Mutating a nanobody against a Clostridium DUF3006 protein

The target was a DUF3006 domain-containing protein from Clostridium.

Target sequence: MRRSYIVDRIEGSFAVCEEEDGTMENISLEKIKGDIRDGVILLETCKGYFRVDEEKTREREKEVQDFMKGMWSDEE

Starting nanobody, numbered sequentially along the chain: QVQLQESGGGLVQPGGSLRLSCAASGRSVNLSIVSWFRQAPGKEREFVAVASFLYGLVFYADSVQGRFTVSRDDAKNTVYLQMNSLKPEDTAVYYCAILSLPLGSEPKIYWGQGTQVTVSS

Predicted complex (target, then binder):
């Protein structure tokens, strides 16, 4: 089963991540392909290996921005 | 279980400054949309500021723009509201709120208990 994660932060050789179910997991940076940074979406590509999904990351940023706009305007 | 504790309110003279703190537990402030609201007696709750630290997005109400600043301390999982050039109309109970926005799940908002700010001579 393919799983998705959001990177909270980088600590040493690990990305501290939140899985879809809210569980926190540390993922070794050497298992991740792509430009690893806070806020990126990781997709599991095969068991124990991951990649940064830049398109989903961009979509997530837009989703966050839309929610933020709703908090101060007409509660969209 | 997400819990929020505001602190730093008090009585201050016009033109003064205060720094409010919002200490969070149960969820990373970095993974959340964090906001500040305020409510004066007899008035509706008013938006003050909102931030997403992951994406570097911060917005302020027009009434506080340039006077208030949102920041964080990741080590303490704490958000701050620095309030400068305070005016009597800033008098209110200030609330922090965290919007949890998990992947594939419904967003949920959590509120703190509030901290009183009084600007008076």
């Amino acid at each position: 089963m393919r799983r998705s994660y959001i990177v909270d932060r980088i600590e040493g050789s690990f990305a501290v991540c939140e899985e879809e179910d809210g569980t926190m997991e540390n993922i070794s940076l050497e298992k991740i392909k792509g430009d690893i940074r806070d806020g990126v979406i990781l997709l599991e590509t095969c068991k124990g290996y991951f990649r940064v999904d830049e398109e989903k990351t961009r979509e997530r940023e837009k989703e966050v921005q839309d929610f933020m706009k709703g908090m101060w305007s007409d509660e969209e | 279980q997400v819990q929020l504790q505001e602190s730093g309110g008090g009585l201050v003279q016009p033109g003064g400054s205060l720094r409010l703190s919002c200490a969070a537990s149960g969820r990373s402030v970095n993974l959340s949309i964090v906001s500040w609201f305020r409510q004066a007696p007899g008035k509706e709750r008013e938006f003050v500021a909102v931030a997403s630290f992951l994406y570097g997005l911060v917005f302020y109400a027009d009434s506080v723009q340039g006077r208030f600043t949102v920041s964080r301390d990741d080590a303490k999982n704490t958000v701050y509201l620095q309030m400068n050039s305070l005016k009597p109309e800033d008098t209110a109970v200030y609330y922090c709120a965290i919007l949890s926005l998990p992947l594939g799940s419904e967003p949920k908002i959590y509120w703190g208990q509030g901290t009183q700010v009084t600007v008076s001579s």

All structures and binding outcomes here are computational predictions, not measurements.

In the first step, grafting P102L onto the starting nanobody, the initial reference, loosened its predicted grip on the target. The CDR3 proline had only grazed target E18 and R60. Leucine packed against E18, but binder L101 lost target F67 and binder Y55 lost its packing on target G39. Proline restricts the backbone, so it may have helped by shaping the loop. The mutation was dropped.

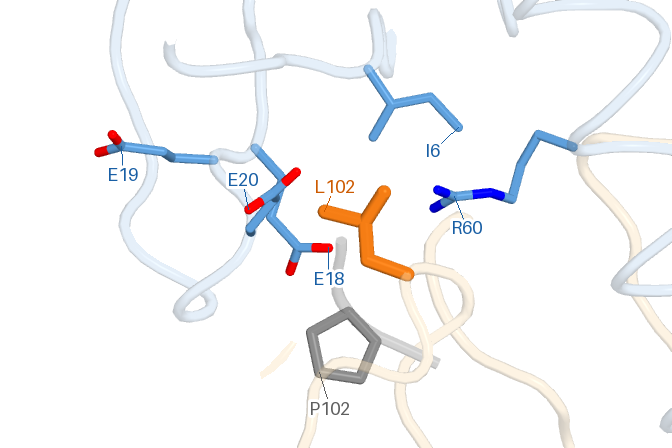
P102L near target E18, E20 and R60, with the old side chain in gray, the new one in orange and target residues in blue. In every panel, a dashed line is a polar contact in that particular model; some don't hold up in repeat predictions, and the text doesn't count them.

Predicted binding after L57M + F59V + L101D was worse than that of the reference. In CDR2, methionine at 57 retained the contacts with target Q65 and M68, while the smaller valine at 59 kept target W72 but lost M68. In CDR3, aspartate at 101 formed a salt bridge with target R60 and gave up leucine's packing on V64 and F67. The ion pair probably did not repay the lost hydrophobic contact, although the mutations shared one result.

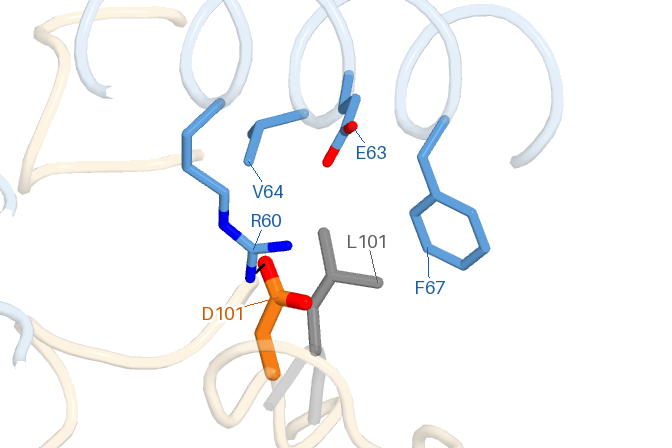
L101D beside target R60, V64 and F67.

The next variant, V50A, was computed to be neutral for binding. Valine in CDR2 had touched target M68 and W72. Alanine kept only W72, while binder F59 picked up target K69. Other binder residues also covered M68, which may explain the tolerance. The reference kept its valine.

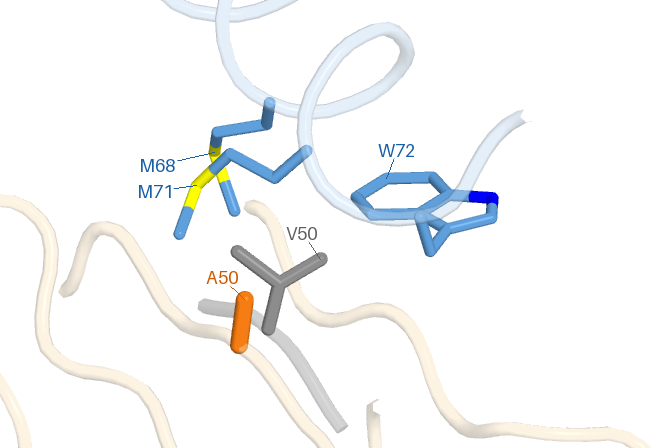
V50A with target M68, M71 and W72.

For the L99Y variant, binding was expected to be on par with the reference. The larger CDR3 side chain stayed on target F67 and extended to M71, but binder L101 lost target V64. The helical surface apparently had room for a ring without rewarding it, and the mutation was not retained.

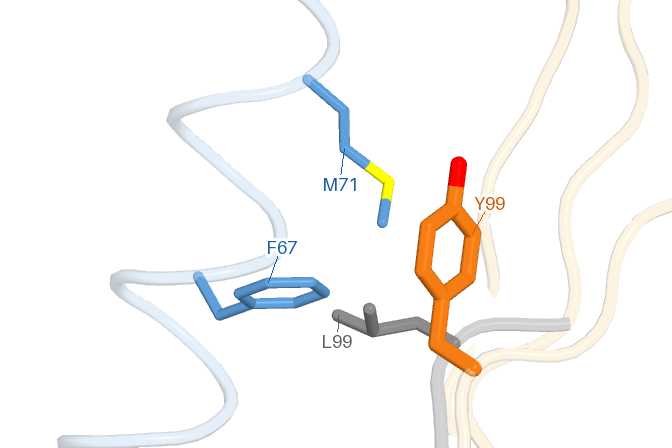
L99Y next to target F67 and M71.

R27D + S52L + L103T appeared highly detrimental to predicted binding. No reliable bound arrangement emerged, so only the old contacts could be read. R27 in CDR1 had formed a salt bridge with target E18, which aspartate would tend to repel. S52 in CDR2 had lain against target M68, where leucine might be crowded. L103 in CDR3 had covered target S4, Y5, I6, E20 and I41, a broad patch for a small, polar threonine. Any of these could have caused the loss.

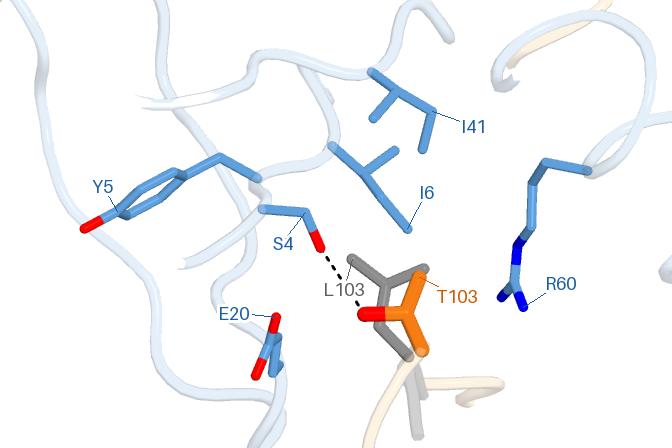
L103T with target S4, Y5, I6, E20 and I41.

Introducing L54A + L57R + G104M tightened the predicted grip. In CDR2, alanine at 54 kept leucine's contact with target D38 but released G39. Arginine at 57 stayed on target M68 and exchanged packing on Q65 for a salt bridge with E61. In CDR3, methionine at 104 packed on target E20, where glycine had made no lasting contact. Binder L31 and Y55 also gained hydrogen bonds to target R60. No single mutation could be credited, and all three were carried forward in the new reference.

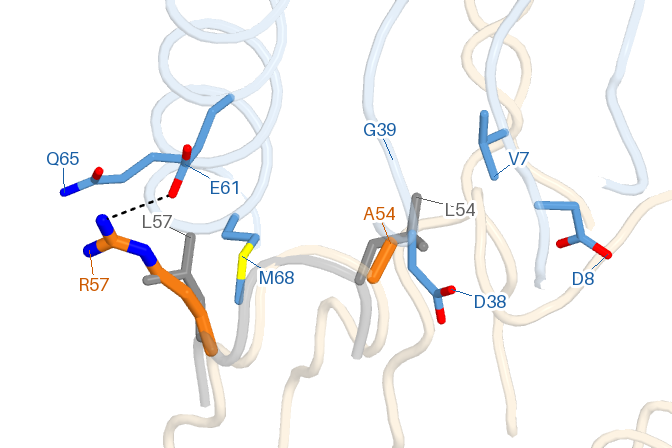
L54A and L57R near target D38, G39, E61, Q65 and M68.

After A54Y, modelled binding was worse than that of the reference. Tyrosine kept the packing on target D38 and added a hydrogen bond to its backbone, but the nanobody shifted on the target. In CDR1, L31 moved from target I6 and E18 toward D38 and G39, and N30 lost its hydrogen bond to the backbone of target D8. The bulky ring seemed to gain a local bond by displacing its neighbors, so alanine stayed.

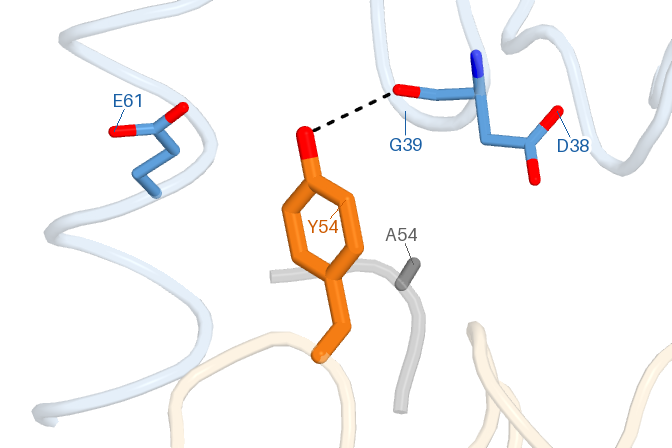
A54Y beside target D38, G39 and E61.

The combination R27Y + Y55Q + L101F was predicted to destabilize binding. Tyrosine at 27 replaced the salt bridge to target E18 with a hydrogen bond and packing. Glutamine at 55 lost the CDR2 tyrosine's hydrogen bonds and packing with target G39 and R60, bonding instead to Q65 and the E61 backbone. Phenylalanine at 101 kept target V64 and F67 and added packing on R60 and E63. The losses at 27 and 55 were plausible causes, but the step could not separate them.

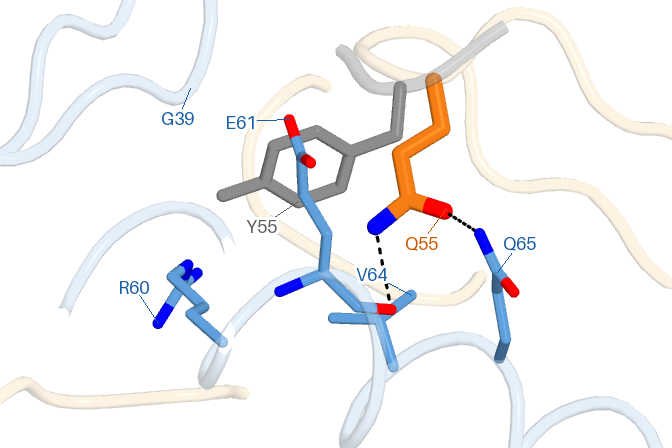
Y55Q among target G39, R60, E61, V64 and Q65.

For V50I + A51Y + Y55E, the expectation was far weaker binding than the reference's. This CDR2 variant could not be placed on the target with confidence. V50 had rested on target M68 and M71, and A51 had only brushed M68, so a tyrosine there may have disturbed the nanobody's own packing. Glutamate at 55 removed the ring that spanned target G39, R60, E61 and V64 and would put a negative charge near E61. These explanations remained conjectural.

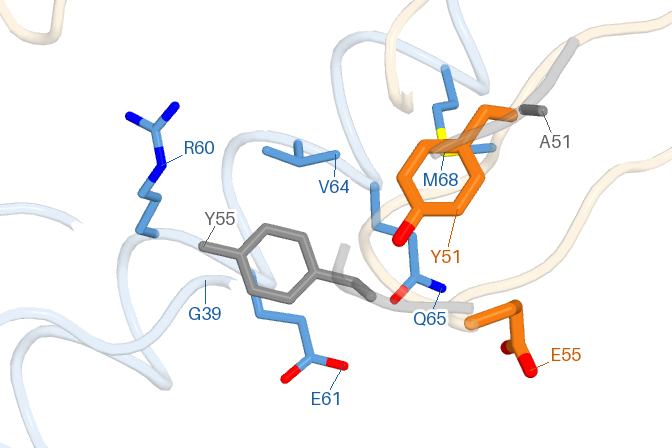
Y55E and A51Y laid onto the reference's pose, near target G39, R60, E61, V64 and M68.

F59M + L99Y + L101W appeared inconsequential for predicted binding. Methionine at 59 kept target W72 and added M68 and K69, while tyrosine at 99 matched leucine's contacts with target F67 and M71. Tryptophan at 101 added packing on target R60 and E63 to that on V64 and F67. However, binder L103 lost target Y5 and E20, and binder P107 lost F67. Gains and losses may have cancelled, and the reference was unchanged.

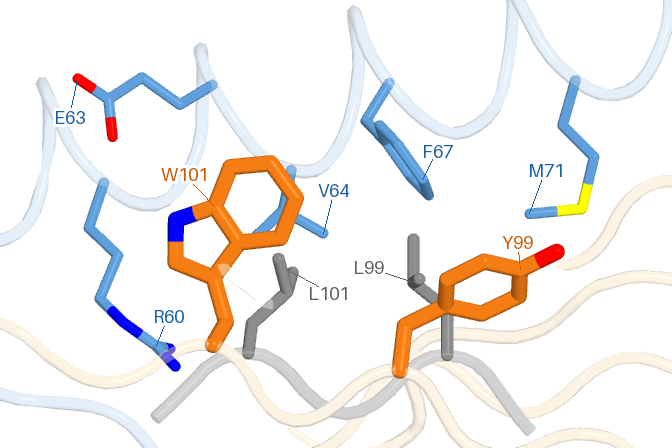
L101W and L99Y along target R60, E63, V64, F67 and M71.

Placing L31M in the reference greatly loosened its predicted hold. The CDR1 leucine had packed on target I6, D8 and E18, with a backbone hydrogen bond to R60. Methionine kept I6 and D8 and made a backbone bond to D8, but lost E18 and R60. Binder L103 also lost target I41. Both side chains are hydrophobic, so leucine's branched shape was probably what suited these target strands.

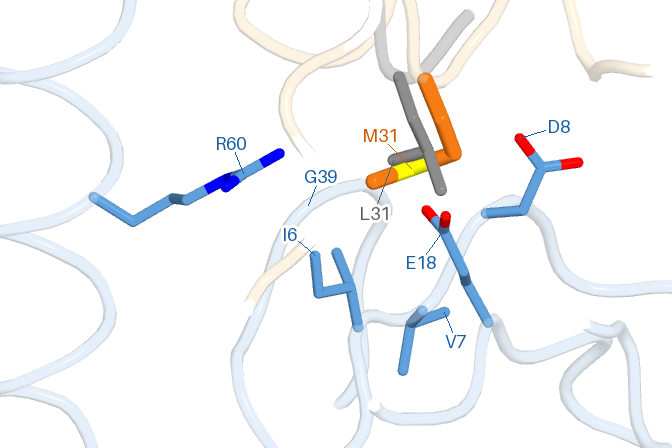
L31M against target I6, D8, E18 and R60.

With K108Y, computed binding was better than that of the reference. Neither residue at this CDR3 position touched the target consistently. Elsewhere, binder L31 gained target V7 and binder L101 gained target E63, while binder L103 lost target Y5. Tyrosine may have acted indirectly by supporting the loop, but the contacts did not establish a cause. The variant became the reference.

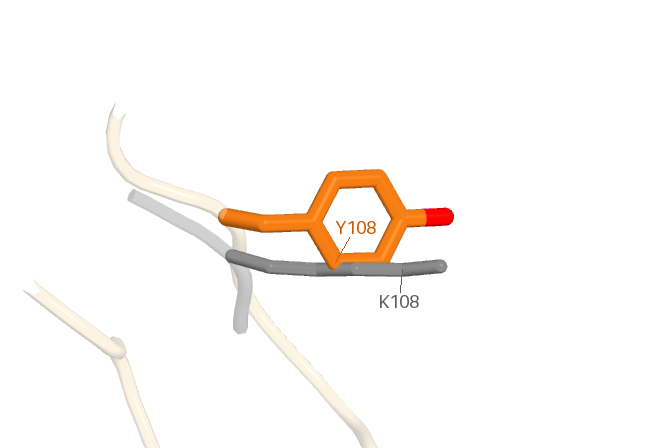
K108Y, with no target residue close enough to be drawn.

P102L, repeated in this background, was predicted to be destabilizing for binding. Proline had only skimmed target E20 and R60, and leucine made similarly faint contacts with these and E18. Binder R27 lost its salt bridge to target E18, binder L103 lost target I6, and binder I33 lost target M71. As in the first step, the losses fell on other residues, consistent with a structural role for the proline, which was kept.

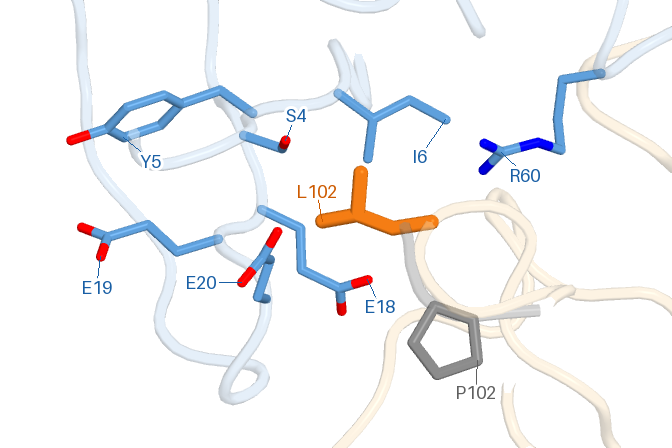
P102L near target I6, E18, E20 and R60.

For L31M, also tried again, binding was expected to be much weaker than the reference's. Methionine touched target I6, D8 and G39 but gave up V7, E18 and the backbone bond to R60. Binder Y55 lost its own bond to R60, and binder L103 again left target I41. A large penalty in both backgrounds strengthened the inference that this site depended on shape.

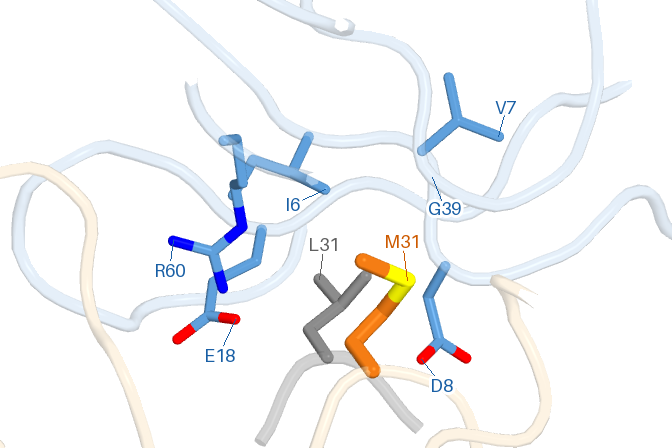
L31M with target I6, V7, D8, E18, G39 and R60.

Y55H appeared strongly detrimental in the prediction. Histidine still packed on target E61 and V64, but lost tyrosine's packing and hydrogen bonds with both R60 and G39. Its shorter ring presumably could not span the distance from the helix to G39. This single mutation isolated the value of Y55 and suggested that its removal had contributed to the earlier losses with glutamine and glutamate.

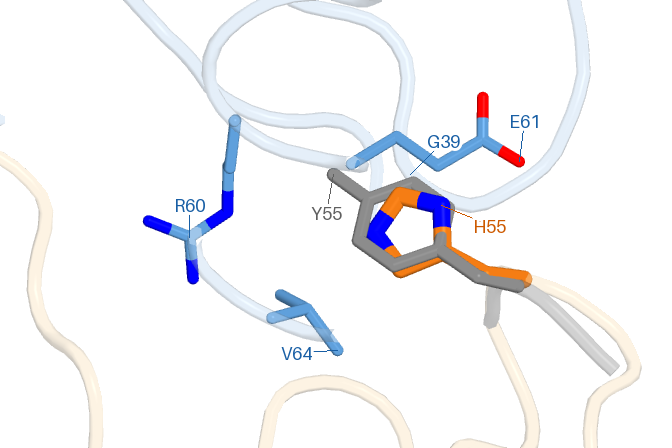
Y55H facing target G39, R60, E61 and V64.

Adding V50M + L101A + M104K sharply weakened the modelled grip. Methionine at 50 kept target M68 and traded W72 for M71, and binder F59 also lost W72. Alanine at 101 retained the backbone bond to target R60 but no longer packed on E63 or F67. Lysine at 104 lost methionine's packing and backbone bond with target E20 and only grazed it, despite their opposite charges. The combined loss of packing was a likely cause, and the set was discarded.

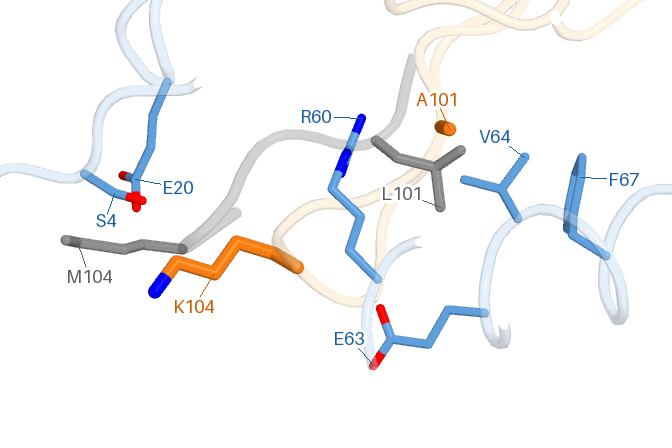
L101A and M104K with target E20, R60, E63 and F67.

Predicted binding after S100V was better than that of the reference. Neither serine nor valine at this CDR3 position made a persistent target contact, and no contacts changed elsewhere, so the interface did not explain the gain. Valine's branched side chain might have favored the bound shape of the loop. The mutation was carried into the reference.

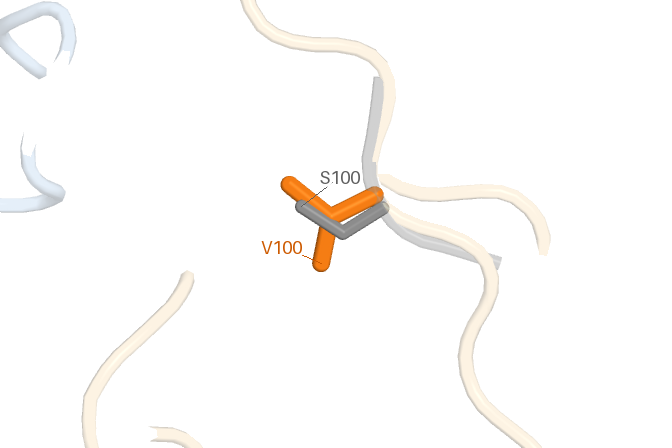
S100V, with no target residue near enough to be shown.

The A54K variant was computed to be strongly destabilizing for binding. Lysine formed no salt bridge with target D38, abandoning alanine's contact there to pack on G39. Binder R27 meanwhile lost its contacts with target E20, D21 and G22. Together with A54Y, this suggested that a large side chain at 54 unsettled CDR1, even when its charge looked complementary. Alanine was retained.

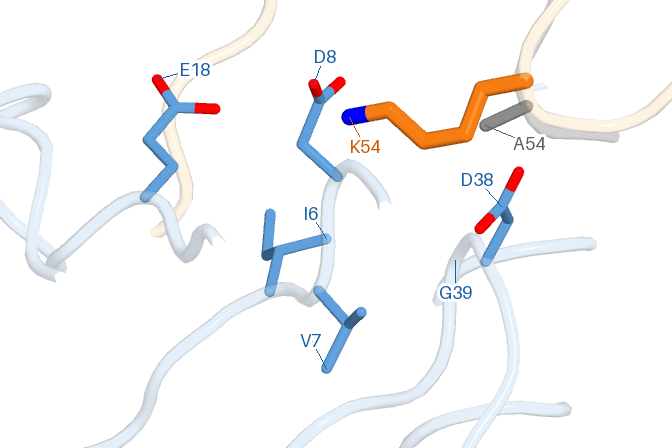
A54K near target D8, D38 and G39.

For the reversion R57L, the expected binding was on par with the reference. Both side chains packed on target Q65 and M68, and arginine's earlier salt bridge with E61 was already absent from the reference. The charge therefore seemed dispensable, pointing tentatively to L54A or G104M as the source of their shared gain. Arginine remained in place.

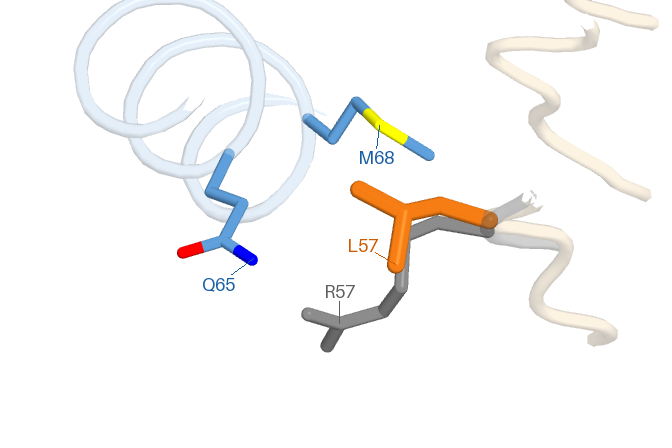
R57L against target Q65 and M68.

The best design overall carried L54A + L57R + S100V + G104M + K108Y. It was predicted to bind far better than the starting nanobody, with a confidently modelled interface.

Final sequence: QVQLQESGGGLVQPGGSLRLSCAASGRSVNLSIVSWFRQAPGKEREFVAVASFAYGRVFYADSVQGRFTVSRDDAKNTVYLQMNSLKPEDTAVYYCAILVLPLMSEPYIYWGQGTQVTVSS

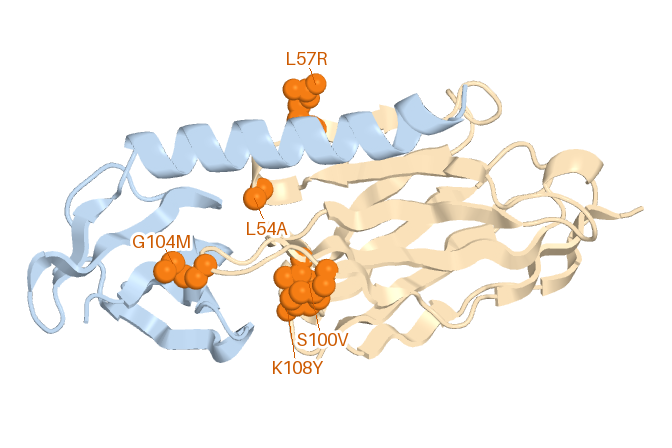
The final complex, with the target in pale blue, the nanobody in pale orange and the side chains that differ from the start as orange spheres.

The predictions favored a binder that covered both the target's strands and its helical surface. The clearest requirements were leucine at binder 31, against target I6, V7, D8 and E18, and tyrosine at binder 55, hydrogen bonding to target G39 and R60 while packing on E61 and V64. Beside target D38, binder 54 was best kept small, and binder 102 favored proline.

Evidence from combined mutations also favored a substantial hydrophobic side chain at binder 101, over target V64 and F67, leucine at 103, against target S4, I6 and I41, and methionine at 104, against target E20. Binder R27, S28 and N30 supplied polar contacts to target D8 and E18. Binder 50, 57 and 99, facing the helix around target F67, M68 and M71, each tolerated a substitution without gain. Valine at 100 and tyrosine at 108 improved predicted binding without steady target contact.

The predictions argued against methionine at 31, replacing the tyrosine at 55, tyrosine or lysine at 54, and leucine at 102. They also gave no support to trading existing packing for a complementary charge.